A small two-stranded binder against the SseB C-terminal domain-containing protein of Listeria monocytogenes

The target is an enhanced serine sensitivity protein SseB C-terminal domain-containing protein from Listeria monocytogenes, and the sequence used may be one domain of it. Its site poses a mixed chemical problem. One part is a strand whose backbone can pair with a strand of the binder. Beside it, a helix presents greasy side chains around an acidic one, and a flexible segment near the start of the chain carries several more acids. A binder must therefore satisfy backbone groups, cover nonpolar surface and answer negative charge, all within a small footprint.

Target sequence: FLEEEMLNIKSGEQLSIGLPENVPRLLENNLITYFEKNQKINSAYLLQILRRQRDKSLLLVVDFNGGEDEFQRMVRELEMSITTEDIFEVISLDTDFSKEITEGKTPIYNKQ

The binder is a 90-residue minibinder with two helices followed by two strands.

Starting sequence: SDEVVERARELRRRVKAEYEEAKRRGDLEAFLRRWEEEYLPEALRIDAEARRIMREVPPEDLEAKQFIFSFELPNGLIKAYGALVVRRRR

Predicted structure:
Amino acid sequence: FLEEEMLNIKSGEQLSIGLPENVPRLLENNLITYFEKNQKINSAYLLQILRRQRDKSLLLVVDFNGGEDEFQRMVRELEMSITTEDIFEVISLDTDFSKEITEGKTPIYNKQ
Amino acid sequence: SDEVVERARELRRRVKAEYEEAKRRGDLEAFLRRWEEEYLPEALRIDAEARRIMREVPPEDLEAKQFIFSFELPNGLIKAYGALVVRRRR
């Protein structure tokens, strides 16, 4: 069934998605360190979601070369690798939506 | 039995096509008005119908997914809205 790795969007809620303003340096370093250890990650984009009432969360879009089980394992490993209290969502770069929100943006990580 | 899904697909197709045309013409204001007045209310109706079906049909008989409608605002932010859609499991 059509759409995968969907954001959790509440009924009647509109989102705004863009580049994050102030990413803690420790968070970015921890993410890049993890990406360098996982050979199935080709690239990753870090974005920010704004919901109504000024709620912010981070969105990581990962170009991942693996199956669903491996992707979910990667998500769990990422969550264990970071210490932020920010809401942090992870999706795969494999849908029209994920490609649209990353188009023209610079990834935080690219595998050489 | 897949009418909710087909309504959502058709709506998404129309929204995308109209957005791309408005972007080419440099007239996103007309598109944004139509989004608020026509397309968003229809997406809300699709979401409500999907939720009604989920209350009436056993969950093991359904597949549920979120259809995302999205487009880029002039300020570079991407606006997105998700409507719940359902269909009977095959």

In the starting model, the binder's second strand paired with the target strand through I78 and A80, which bonded to the backbone of the target's I17 and L15. Its first strand lay near target residues F1 to I9 and F97. Every structure and every effect described here was computed with a structure prediction model, and none has been confirmed by experiment.

The variant Q66N changed the binder's first strand. In the parent sequence, the Q66 side chain hydrogen-bonded to the backbone of the target's L7 and I9 and rested against I9. The variant came out behind in the prediction, so the parent sequence stayed as it was. N66 could not be placed with confidence. Asparagine keeps the amide but is shorter, which may have left it unable to reach the same backbone groups.

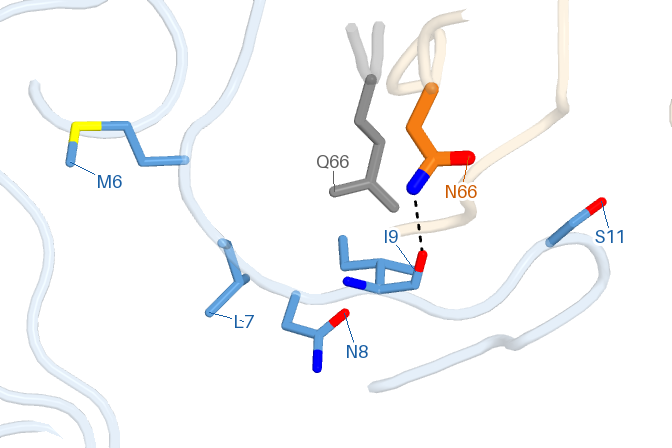
Binder mutation Q66N near target residues L7 and I9, with the old side chain in gray, the new one in orange and the target's residues in blue. Dashes in these pictures mark polar contacts in a single prediction; the discussion ignores those that don't recur across predictions.

The next variant, I78H, lay on the second strand. I78 paired through its backbone with the target's I17, while its side chain covered I101. Predicted affinity increased, and H78 entered the parent sequence. The pairing with I17 remained, and the histidine side chain added a hydrogen bond to the backbone of E100 while touching both E100 and I101. A polar aromatic ring probably suits this spot, where an acid sits beside a greasy residue.

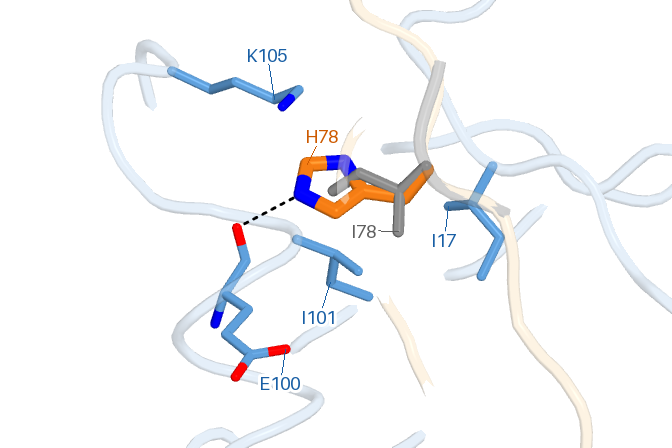
Binder mutation I78H near target residues I17, E100 and I101.

The variant L40R altered the second helix, where L40 lay against the target's Q14. The prediction put it level with the parent sequence, and the mutation was not kept. R40 still lay against Q14, and the binder's E36 gained a hydrogen bond to the same residue. With Q14 contacted either way, the exchange of a nonpolar side chain for a charged one seems to have mattered little.

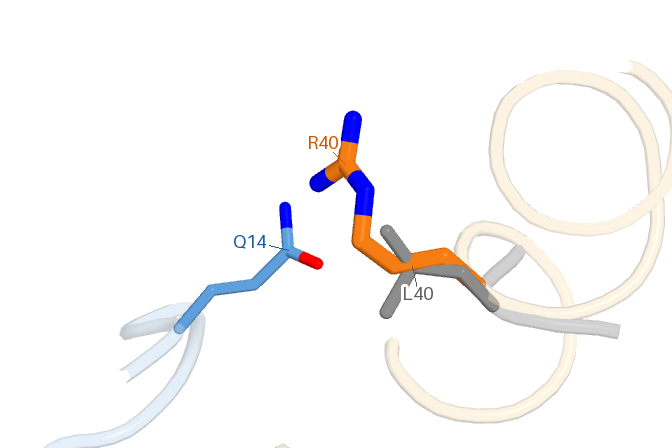
Binder mutation L40R near target residue Q14.

The variant L77W/A83L changed two positions on the second strand. L77 made only slight contact with the target's S16, I17 and G18, and A83 made no steady contact. The pair was predicted to boost binding, and both mutations were carried forward. W77 now covered S16, I17, G18 and L50, while L83 still touched nothing steadily. The larger aromatic surface of tryptophan is a likely contributor, but the two changes were not tested apart.

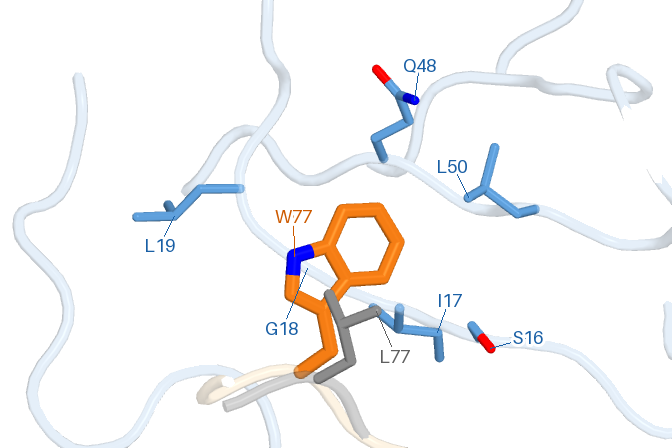
Binder mutation L77W near target residues S16, I17, G18 and L50.

The variant E29A/D47L/L84G combined two helix positions with one on the second strand. D47 hydrogen-bonded to the target's S11; E29 and L84 had no steady contact. This variant came out behind in the prediction and was set aside. L47 lay against S11 without the hydrogen bond, while the backbone of G84 gained one to S11 and that of G82 paired with G12. Contacts to F1, E100 and Q14 were lost elsewhere. Leucine cannot replace aspartate's polar contact, which may have contributed, though three changes were made at once.

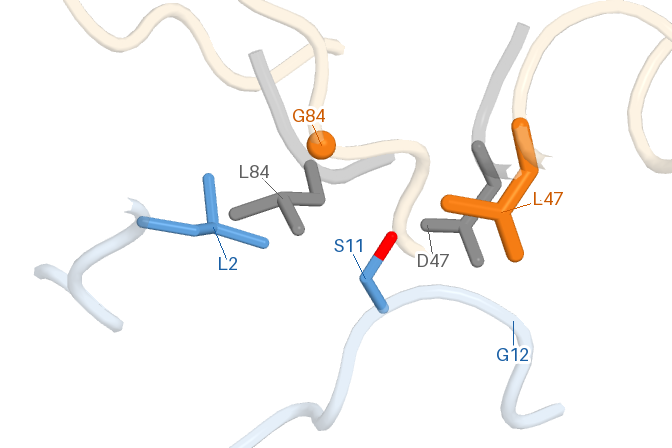
Binder mutations D47L and L84G near target residues S11 and G12.

The variant K16M/W77T/K79Y touched the first helix and the second strand. K16 grazed the target's D96, W77 covered S16, I17, G18 and L50, and K79 made light contact with Q14 and L15. Predicted affinity decreased by a large margin, and the parent sequence was retained. None of the three new side chains could be placed with confidence. Threonine is far smaller than tryptophan and could not cover the same surface, a plausible part of the loss, but the variant does not separate the three.

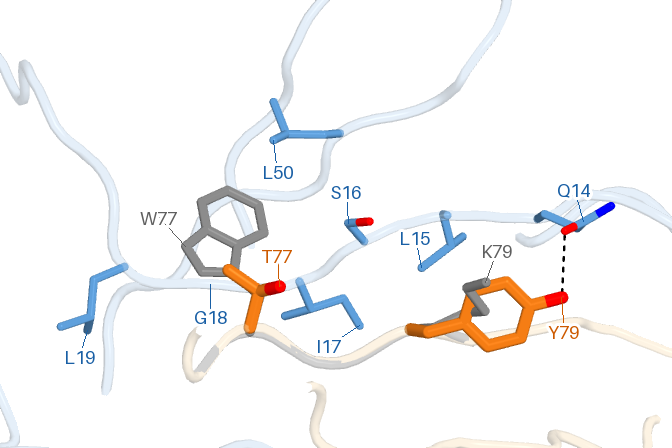
Binder mutations W77T and K79Y near target residues Q14, L15, S16, I17 and L50.

The variant K79V/L84G stayed on the second strand, where K79 brushed the target's Q14 and L15 and L84 had no steady contact. It was predicted to diminish binding and was not adopted. V79 lay against Q14, and the backbones of G84 and G82 again bonded to S11 and G12. Contacts of the binder's V5 and K65 with F1, and of E36 with Q14, disappeared. The gains and losses do not show which mutation was responsible.

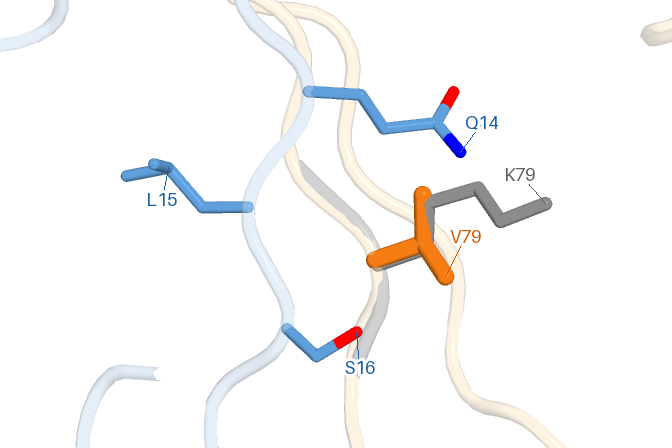
Binder mutation K79V near target residues Q14 and L15.

The variant Y19H changed the first helix. Y19 both hydrogen-bonded to and lay against the target's E100. The prediction showed essentially no change, and tyrosine was kept. H19 made no steady contact, and E36 lost its bond to Q14. The missing contacts would suggest a penalty, so the contacts alone do not explain the even result; this tyrosine may simply have contributed little.

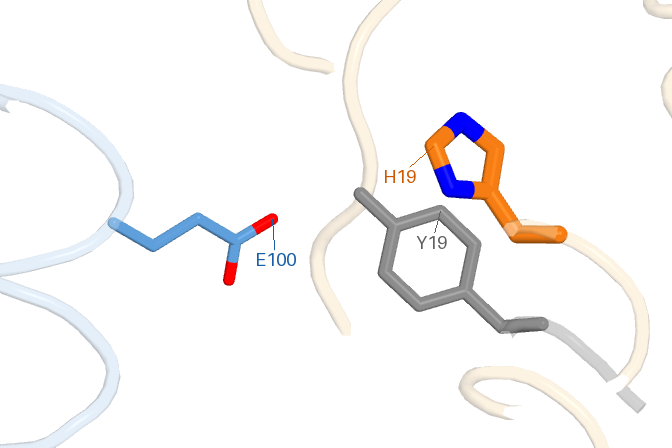
Binder mutation Y19H near target residue E100.

The variant A64E/W77F/A80H spanned both strands. A64 had no steady contact, W77 covered S16, I17, G18 and L50 of the target, and A80 paired with and touched L15. It fell far behind in the prediction, leaving the parent sequence unchanged. F77 covered the same four residues, and H80 kept its pairing while reaching I17 and F97 as well, but the binder's Y19 lost its contacts with E100. The contacts at the mutated positions give no clear reason for so large a drop.

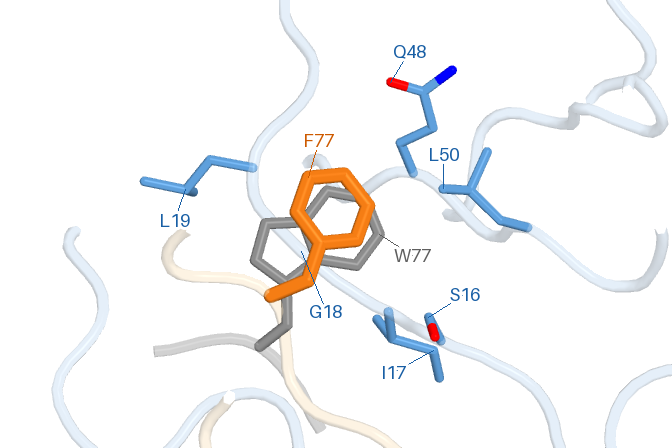
Binder mutation W77F near target residues S16, I17, G18 and L50.

The variant R12K/K65F/H78P removed two basic side chains or altered them, and changed the histidine. R12 formed a salt bridge with the target's E3, K65 formed one with E4 and touched F1, and H78 paired with I17 and bonded to the backbone of E100. Predicted affinity decreased sharply, and nothing was carried forward. No new side chain was placed with confidence. Proline is poorly suited to strand pairing and phenylalanine cannot answer an acid, so either may have hurt, but the effects cannot be divided.

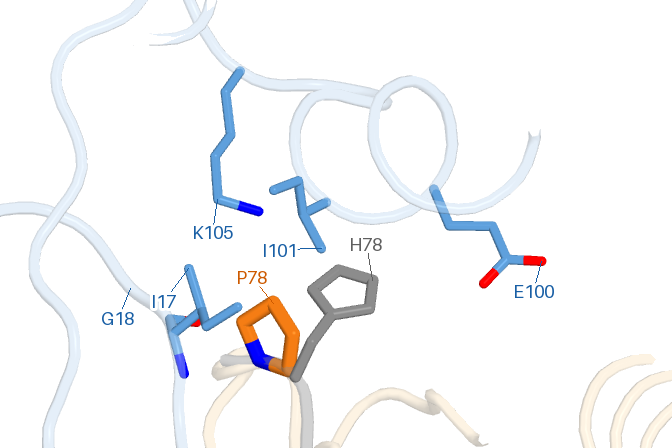
Binder mutation H78P near target residues I17, E100 and I101.

The variant K79V was then modelled alone, with K79 again making light contact with the target's Q14 and L15. It came out behind in the prediction, and lysine stayed. V79 lay more firmly against Q14, so contact alone does not account for the result. The loss of lysine's charge and polar reach is a possible reason.

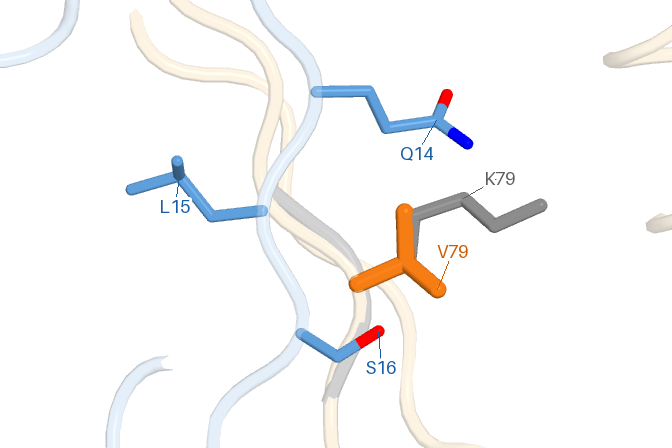
Binder mutation K79V, modelled alone, near target residues Q14 and L15.

The variant Q66E returned to the first strand, where the Q66 side chain hydrogen-bonded to the backbone of the target's I9. Binding was predicted to weaken, and glutamine was retained. E66 only grazed M6, and nearby contacts with F1, E4 and E100 were also lost. As with asparagine, the bond to I9 was gone, which probably explains part of the effect.

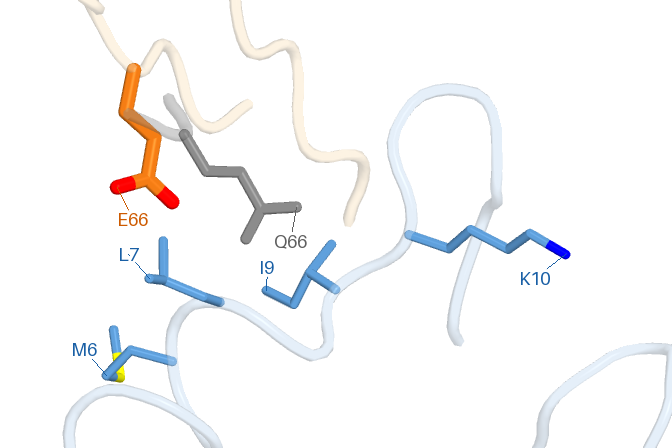
Binder mutation Q66E near target residues M6 and I9.

The variant Y19H/S70L/L84G joined changes on the first helix and both strands. Y19 bonded to and touched the target's E100, S70 touched F97 and hydrogen-bonded to E100, and L84 had no steady contact. The combination came out ahead in the prediction, and all three mutations joined the parent sequence. L70 covered F97, E100 and I101; H19 merely grazed E100; the backbone of G84 bonded to S11, and that of G82 paired with G12 and E13. Leucine's nonpolar surface suits F97 and I101, but S70L was never tested alone, so the gain belongs to the combination.

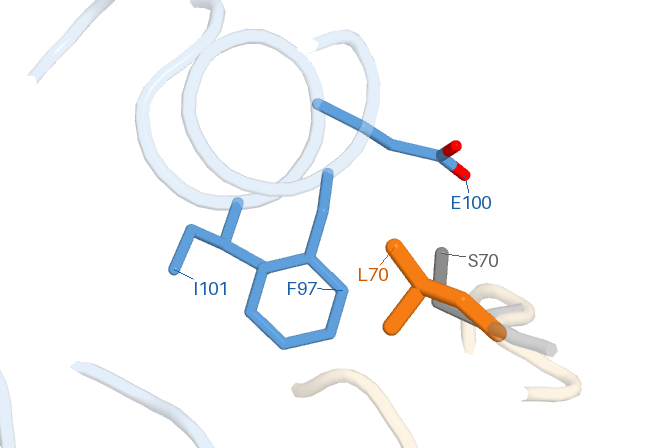
Binder mutation S70L near target residues F97, E100 and I101.

The variant L32A/K65H/K79V followed. In the new parent sequence, K79 hydrogen-bonded to the target's Q14, while L32 and K65 had no steady contact. The prediction left it about even, and none of the mutations was kept. V79 exchanged the hydrogen bond for nonpolar contact with Q14, and the binder's A80 gained contact with F97. These changes may have offset one another.

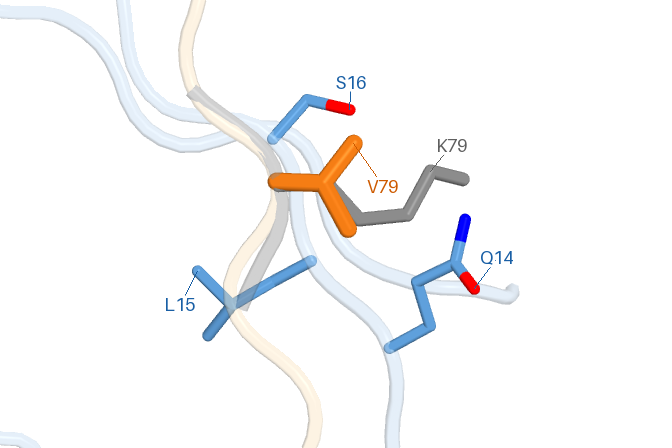
Binder mutation K79V, modelled with L32A and K65H, near target residue Q14.

The variant L40V trimmed a side chain on the second helix that only grazed the target's Q14. Predicted affinity increased, and V40 was carried forward. The new residue grazed Q14 just as lightly, so the contacts do not explain the improvement.

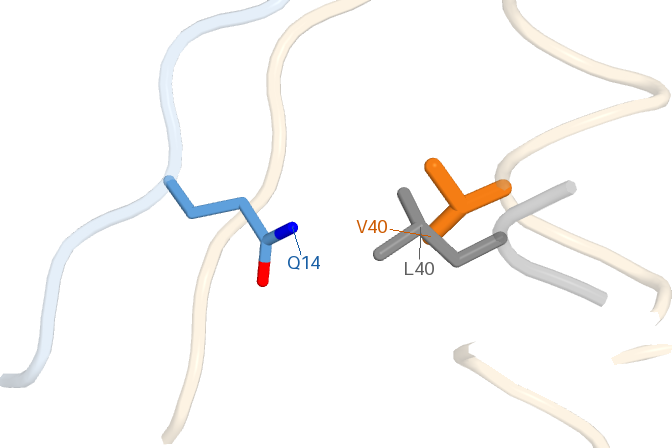
Binder mutation L40V near target residue Q14.

The variant F31Q/K79V paired a helix position without steady contact, F31, with K79, which hydrogen-bonded to the target's Q14. It was predicted to diminish binding, and the parent sequence stood. V79 touched Q14 but lost the hydrogen bond, W35 and Y81 also lost contacts with Q14, and the binder's E20 came close to the like-charged E100. Loss of polar contact with Q14 is a reasonable suspect, though F31Q may have contributed.

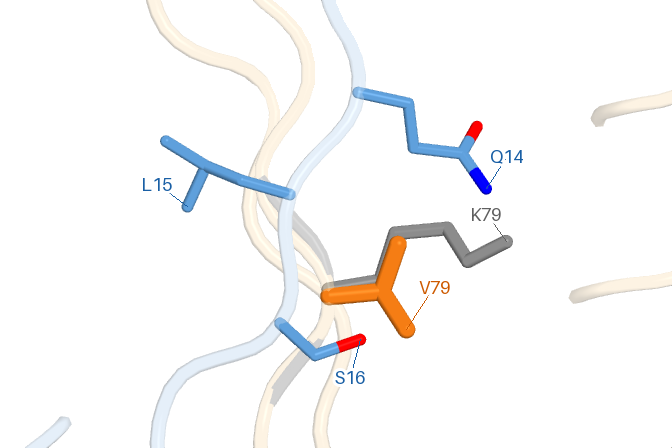
Binder mutation K79V, modelled with F31Q, near target residue Q14.

The best design overall was therefore the parent sequence carrying Y19H, L40V, S70L, L77W, I78H, A83L and L84G, predicted to bind far better than the starting sequence.

Final sequence: SDEVVERARELRRRVKAEHEEAKRRGDLEAFLRRWEEEYVPEALRIDAEARRIMREVPPEDLEAKQFIFLFELPNGWHKAYGLGVVRRRR

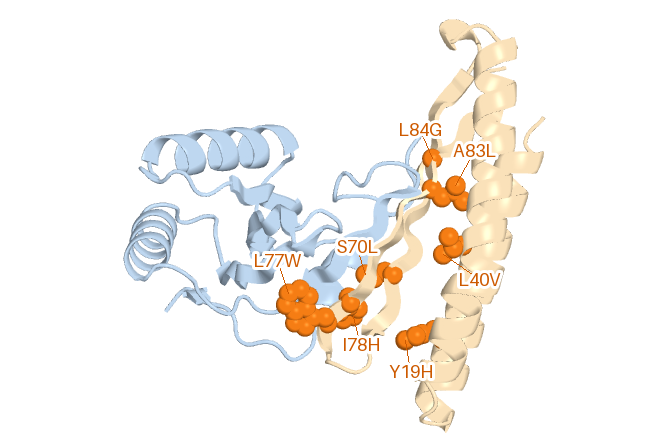
The whole final complex, with the target in pale blue, the binder in pale orange and the side chains that differ from the start as orange spheres.

The predictions favor a binder whose second strand pairs with the target's G12 to I17 and whose side chains match the surface on either side. Position 77 wants a broad aromatic: tryptophan arrived in a favorable pair, while threonine and phenylalanine appeared only in combinations that fell far behind. Position 78 favors histidine, which alone improved on isoleucine beside E100 and I101; proline is best avoided, though it was tested only in company. Position 70 appears to suit a nonpolar side chain against F97 and I101, with the same reservation.

Position 66 needs glutamine's length and neutral amide to reach the backbone of I9, since both asparagine and glutamate fell behind. Lysine is the safer choice at position 79, because valine never came out ahead and lost ground when tested alone. Basic residues at 9, 12 and 65 answer the acidic E3 in the final model, although their separate worth was not established, and a variant with histidine at 65 held even. At position 47, aspartate's bond to S11 seems worth keeping. Glycine at 84 gave a backbone bond to S11 each time, yet its combinations went both ways. Finally, position 40 favored valine without a visible reason, a reminder that contacts do not explain every prediction.